Tuning an antibody against a bacterial Zn-ribbon OB-fold protein

This site asks one binder to satisfy two kinds of chemistry. A largely helical stretch offers small nonpolar side chains and prolines, edged by glutamates, while nearby loops and strands mix acids with arginines. A binder has to cover the nonpolar surface and also accommodate charges of both signs.

The target is a bacterial Zn-ribbon domain-containing OB-fold protein, possibly a single domain of it: MNNAHALAGDPYVAAFPENLPFWEAAARGRLLLPRCADCGQAHWHPRAHCPYCRSEAVRWEEASGRGTIHACTVIRRPDSHCVLAYVQVEEGPLMMTNIIDAAPEDLHIGMAVRCDFRATAEGRHAPVFRPA

The starting design is an antibody Fv: VH: EVQLQESGPSLVKPSQTLSLTCSVTGDSLTSDYWSWIRKFPGNKLEYMGYIKGSRKRRYHPSLKSRISITRDTSKNQHYLQLSSVTTEDTATYYCANGEREYWGEGTLVTVSA VL: DIVLTQSPATLSVTPGDSVSLSCRASQSADYNLHWYQQKSHESPRLLIKYAIFRASGIPSRFSGSGSGTDFTLSINSVETEDFGMYFCQQREAKGRTFGGGTKLEIK

Heavy-chain residues carry the prefix H:, light-chain residues L:, and target residues none, with numbering sequential along each chain. All structures and binding effects here come from computation, not from measurements at the bench. Each trial mutates the reference, meaning the best design so far, and is compared with it.

Trial 1, H:p.Ser54Trp, leaves predicted binding about the same. Neither the serine nor the tryptophan at this CDR-H2 position makes steady contact with the target, so the large ring apparently finds nothing to cover. The starting design remains the reference.

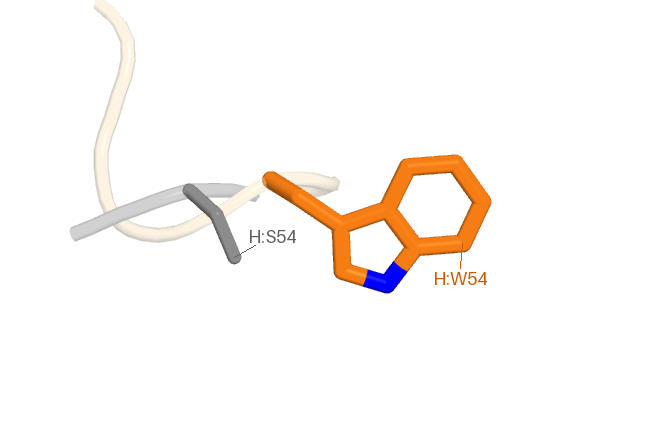
H:p.Ser54Trp, with the old side chain gray and the new one orange; target residues, blue in these close-ups, are too distant to appear here. Here and below, any dashes link polar atoms that lie close in one sampled model; the discussion ignores those that don't recur across predictions.

Trial 2, H:p.Tyr50Trp/H:p.Arg58Thr, has no clear effect on predicted binding. Within CDR-H2, H:Trp50 packs against Glu56, which the tyrosine only grazes, while H:Thr58 gives up the arginine's salt bridge to Asp38. The gain and loss may cancel, or both may be minor. Neither mutation is kept.

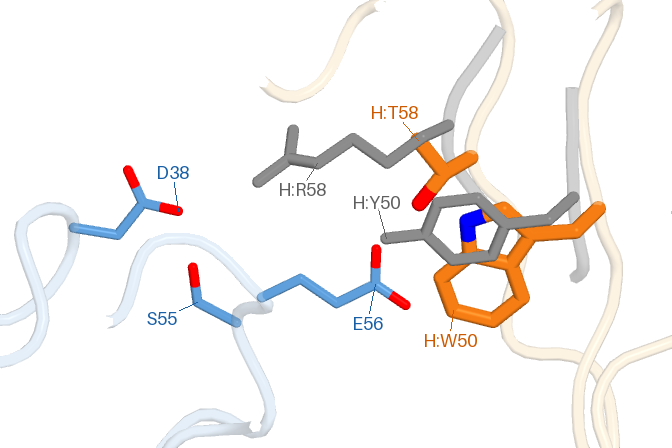
H:p.Tyr50Trp/H:p.Arg58Thr beside Asp38, Ser55 and Glu56.

With trial 3, H:p.Lys56Asn/H:p.Glu99Gly/L:p.Asp30Glu, predicted binding is essentially unchanged. H:Lys56 in CDR-H2 skims Asp38, Arg54 and Ser55, whereas asparagine rests on Arg54 and hydrogen-bonds to its backbone. Glycine at H:99 in CDR-H3 removes a negative charge close to Glu18, and the longer acid at L:30 in CDR-L1 shifts a glancing contact from Pro21 to Trp60. The set looks chemically reasonable but brings no net benefit and is dropped.

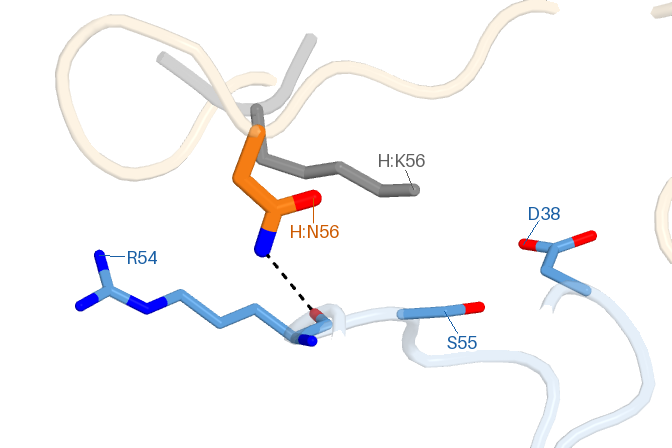
H:p.Lys56Asn with Asp38, Arg54 and Ser55.

Trial 4, L:p.Tyr31Ala, is predicted to diminish binding sharply. In CDR-L1, the tyrosine packs against the helical residues Leu20 and Glu24 and hydrogen-bonds to Glu24. With alanine, the antibody cannot be placed confidently on the target. A methyl group supplies neither the ring's surface nor its hydroxyl, which suggests that the tyrosine is an anchor. It stays.

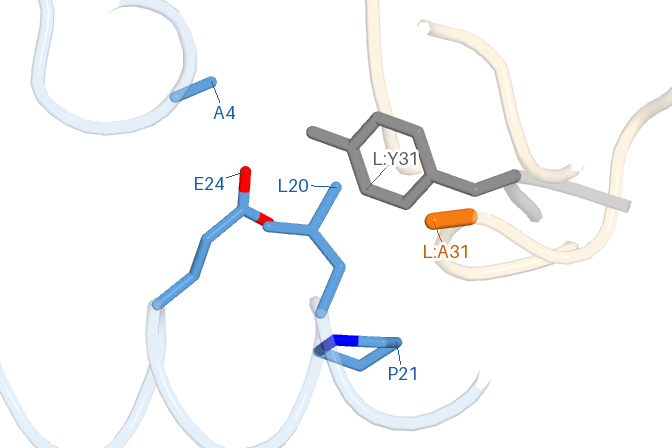
L:p.Tyr31Ala facing Ala4, Leu20, Pro21 and Glu24.

Trial 5, H:p.Glu99Lys/L:p.Lys94Arg, is predicted to boost binding. Lysine at H:99 ends the like-charge approach to Glu18 without forming a steady contact itself. In CDR-L3, L:Arg94 makes a salt bridge to Asp38 where the lysine has no lasting partner, plausibly because guanidinium reaches farther and pairs well with a carboxylate. Either mutation could contribute, although removing the H:99 acid brings no net gain in trial 3. Both enter the reference.

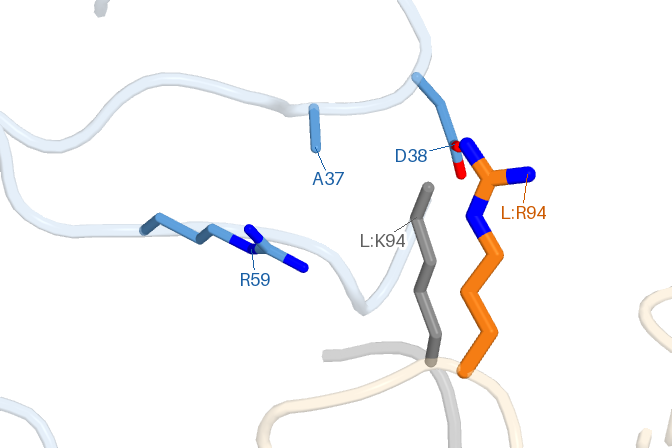
L:p.Lys94Arg near Ala37, Asp38 and Arg59.

In trial 6, L:p.Asp30Tyr, predicted binding is weaker. The aspartate lightly touches Pro21 and Trp60, and the tyrosine settles on nothing, while H:Tyr33 gains a hydrogen bond to His49. These contacts do not explain the decline. This CDR-L1 position may prefer an acid to a bulky ring, and the aspartate is retained.

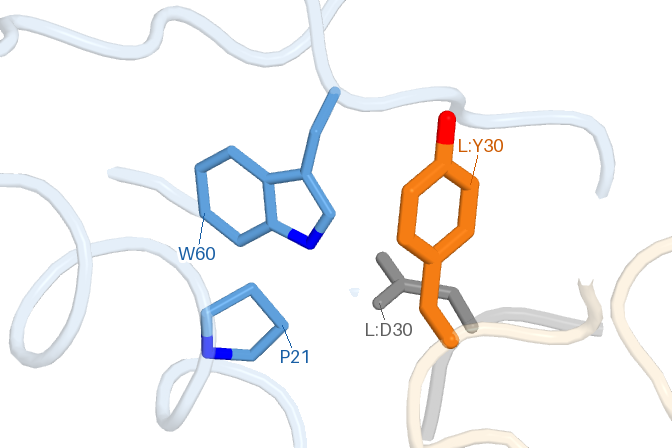
L:p.Asp30Tyr alongside Pro21 and Trp60.

Predicted binding holds roughly level in trial 7, H:p.Tyr33Leu. The CDR-H1 tyrosine packs against His49 and Glu56; leucine keeps only the Glu56 contact, and H:Lys52 gains a hydrogen bond to the Arg54 backbone. A sizeable aliphatic side chain seems adequate in this setting, but the reference keeps its tyrosine.

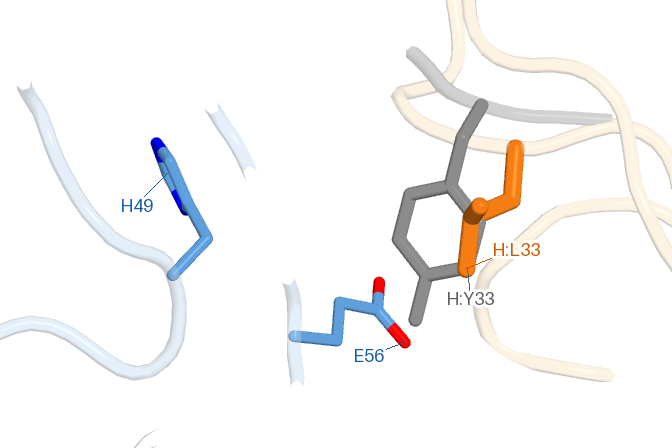
H:p.Tyr33Leu with His49 and Glu56.

Trial 8, L:p.Tyr50Lys, makes predicted binding far weaker. The CDR-L2 tyrosine lies against Pro17 and Glu18, and the lysine variant yields no reliable binding arrangement. Although lysine could in principle pair with Glu18, its flexible chain is probably a poor substitute for a flat ring against proline. The mutation is discarded.

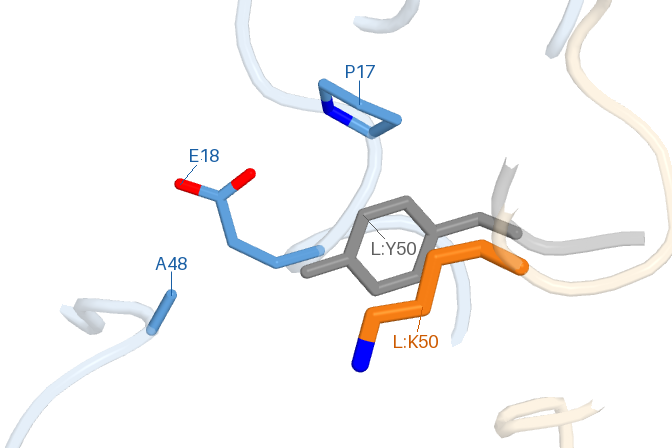
L:p.Tyr50Lys near Pro17, Glu18 and Ala48.

Predicted binding is stronger in trial 9, H:p.Gly53Asp/H:p.Arg57Ala/L:p.Glu92Tyr. In CDR-H2, H:Asp53 forms a salt bridge to Arg54 where glycine makes no steady contact, and H:57 stays off the target as either residue. In CDR-L3, L:Glu92, salt-bridged to Arg59 in the starting design, only brushes it in the reference; tyrosine packs against it, as aromatic rings often do with arginine. H:Tyr50 also gains a hydrogen bond to the Glu56 backbone. Better engagement of the two target arginines is a plausible cause, but no mutation is isolated. All three are carried forward.

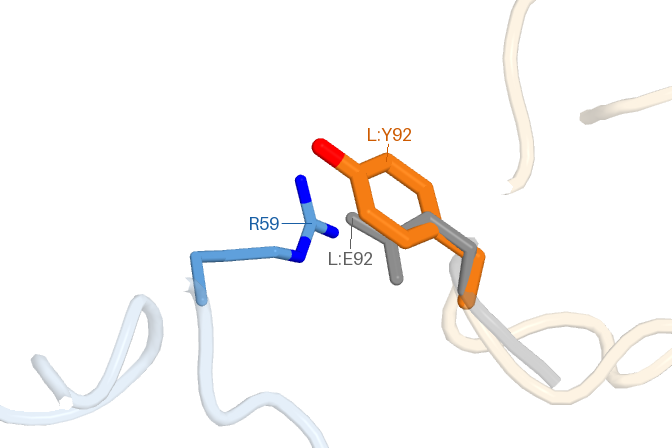
L:p.Glu92Tyr beside Arg59.

Trial 10, H:p.Lys52Ser, is predicted to boost binding. Both residues at this CDR-H2 position pack against Arg54, but with serine, H:Tyr50 gains a hydrogen bond to the Arg54 backbone and H:Ser54 gains one to the same arginine. Removing a long, positive side chain likely lets the loop fit more closely around a positive partner. This variant becomes the reference.

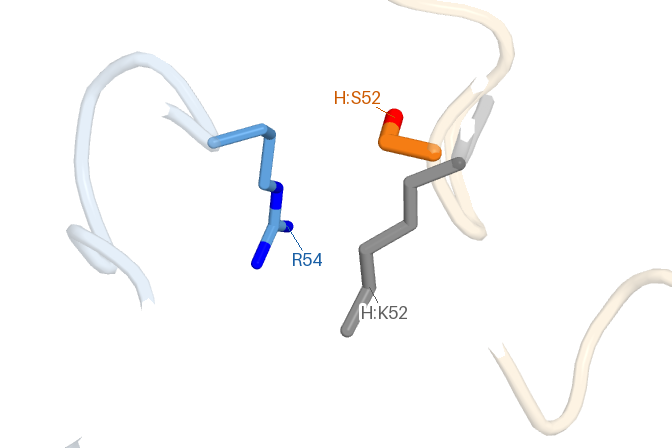
H:p.Lys52Ser next to Arg54.

For trial 11, H:p.Tyr33Val/L:p.Tyr31Leu, predicted binding is much weaker. In the reference, H:Tyr33 packs against His49, Arg54 and Glu56 and hydrogen-bonds to the Arg54 backbone, while L:Tyr31 covers Ala4, Leu20 and Glu24 and hydrogen-bonds to Glu24. Neither replacement has a ring or a hydroxyl, and the modelled placement becomes uncertain. Trial 4 suggests that losing L:Tyr31 could suffice, though the valine may contribute. Both tyrosines remain.

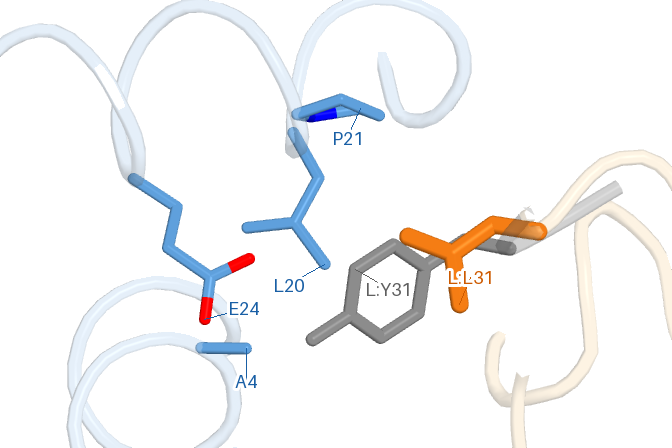
L:p.Tyr31Leu facing Ala4, Leu20, Pro21 and Glu24.

Trial 12, H:p.Lys56Asn, this time alone, leaves predicted binding much as it is. The lysine grazes Cys53 and Arg54, and asparagine packs against Arg54 without the backbone hydrogen bond of trial 3. The extra contact seems to count for little, and the reference stands.

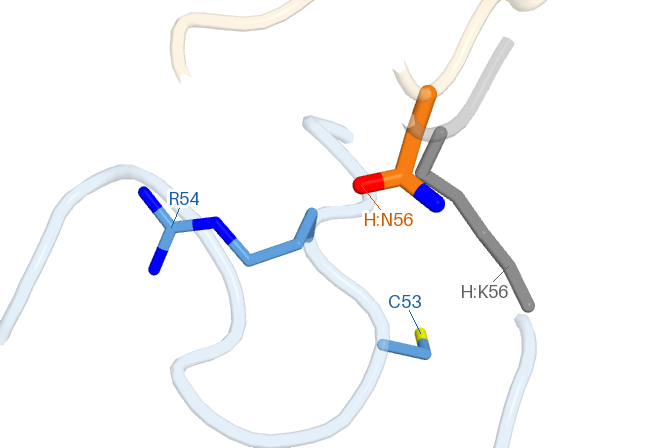
H:p.Lys56Asn near Cys53 and Arg54.

Trial 13 revisits H:p.Ser54Trp, and predicted binding scarcely moves. This position now reaches Arg54, so tryptophan trades the serine's hydrogen bond for packing. H:Arg58 gains packing against Asp38, but H:Tyr50 loses its bond to the Arg54 backbone, H:Ser52 its contact with Arg54, and L:Lys49 its contact with Pro17. The ring appears to redistribute contacts without improving the fit, and it is not adopted.

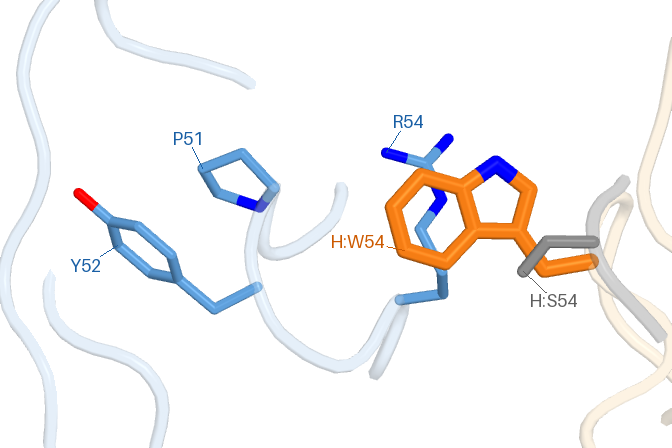
H:p.Ser54Trp with Pro51, Tyr52 and Arg54.

Trial 14, H:p.Asp53Ser/L:p.Tyr31Val/L:p.Arg96Lys, is predicted to diminish binding greatly. H:Asp53 only skims Arg54 in the current reference, as does serine, and lysine at L:96 in CDR-L3 preserves the arginine's packing and salt bridge with Glu56. L:Val31, however, packs against Pro21 in place of Ala4, Leu20 and Glu24, and cannot make the tyrosine's hydrogen bond. H:Arg58 also loses its contact with Ser55. The valine is the likeliest cause, given trial 4, but is not tested alone. None of the three is kept.

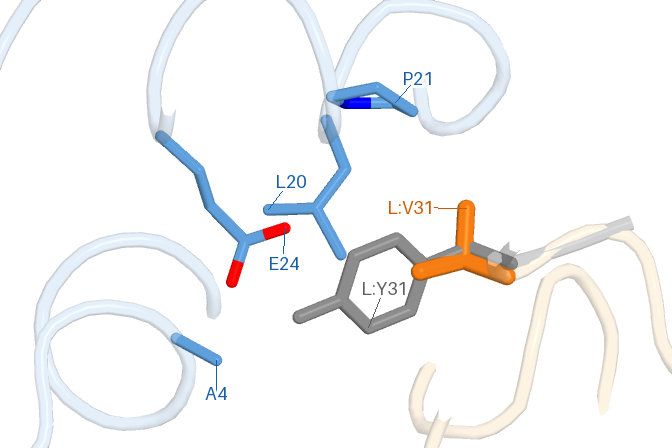
L:p.Tyr31Val among Ala4, Leu20, Pro21 and Glu24.

Trial 15, L:p.Asp30Glu/L:p.Ala93Asp, gives predicted binding similar to the reference. L:Glu30 brushes Trp60 but no longer Pro21, and L:Asp93 in CDR-L3 only grazes Arg59, like the alanine, forming no salt bridge. The hydrogen bond from H:Ser54 to Arg54 and a salt bridge from H:Arg100 to Glu56 disappear without evident cost. The pair is set aside.

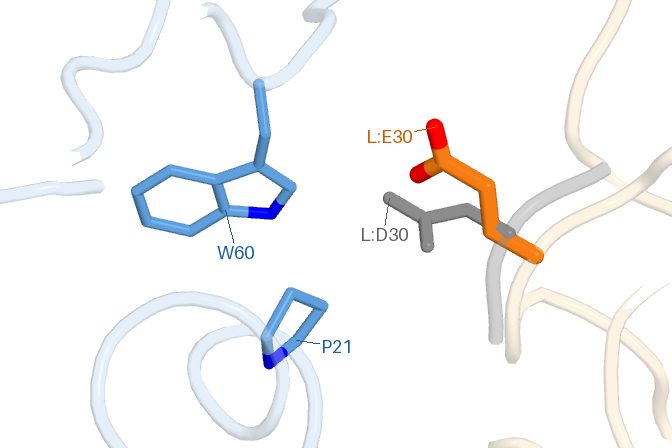
L:p.Asp30Glu beside Pro21 and Trp60.

The best design overall comes from trial 10 and carries H:p.Lys52Ser/H:p.Gly53Asp/H:p.Arg57Ala/H:p.Glu99Lys/L:p.Glu92Tyr/L:p.Lys94Arg. Its interface is modelled with confidence, and its predicted binding is far stronger than that of the starting design.

Its sequence is: VH: EVQLQESGPSLVKPSQTLSLTCSVTGDSLTSDYWSWIRKFPGNKLEYMGYISDSRKARYHPSLKSRISITRDTSKNQHYLQLSSVTTEDTATYYCANGKREYWGEGTLVTVSA VL: DIVLTQSPATLSVTPGDSVSLSCRASQSADYNLHWYQQKSHESPRLLIKYAIFRASGIPSRFSGSGSGTDFTLSINSVETEDFGMYFCQQRYARGRTFGGGTKLEIK

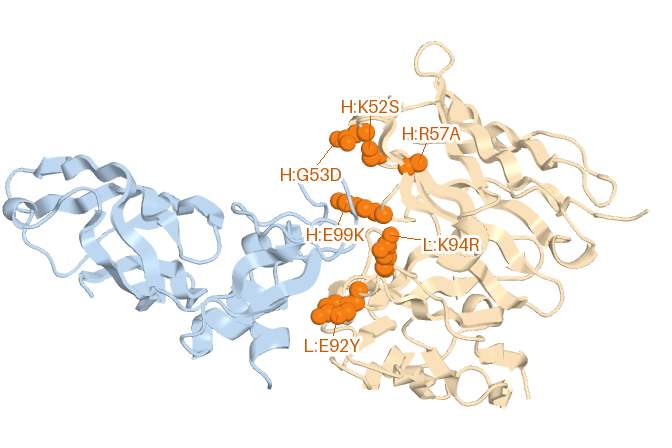
The whole final complex, with the target pale blue, the binder pale orange and side chains that differ from the start as orange spheres.

On the helical side of this target, the predictions favor tyrosine at L:31, covering Leu20 and hydrogen-bonding to Glu24, and at L:50, against Pro17 and Glu18. L:Ile52 and L:Phe53 cover the neighbouring nonpolar patch around Ala8 and Leu20, though no trial tests them. Across the charged surface, the favored design meets Asp38 with H:Arg58 and L:Arg94, Glu56 with L:Arg96 and H:Arg100, and Arg59 with the ring of L:Tyr92. Around Arg54, it pairs a small neutral residue at H:52 with hydrogen bonds from H:Tyr33, H:Tyr50 and H:Ser54. The predictions argue against aliphatic residues at L:31, lysine at L:50 or H:52, and tyrosine at L:30, and show no advantage in adding bulk at H:54.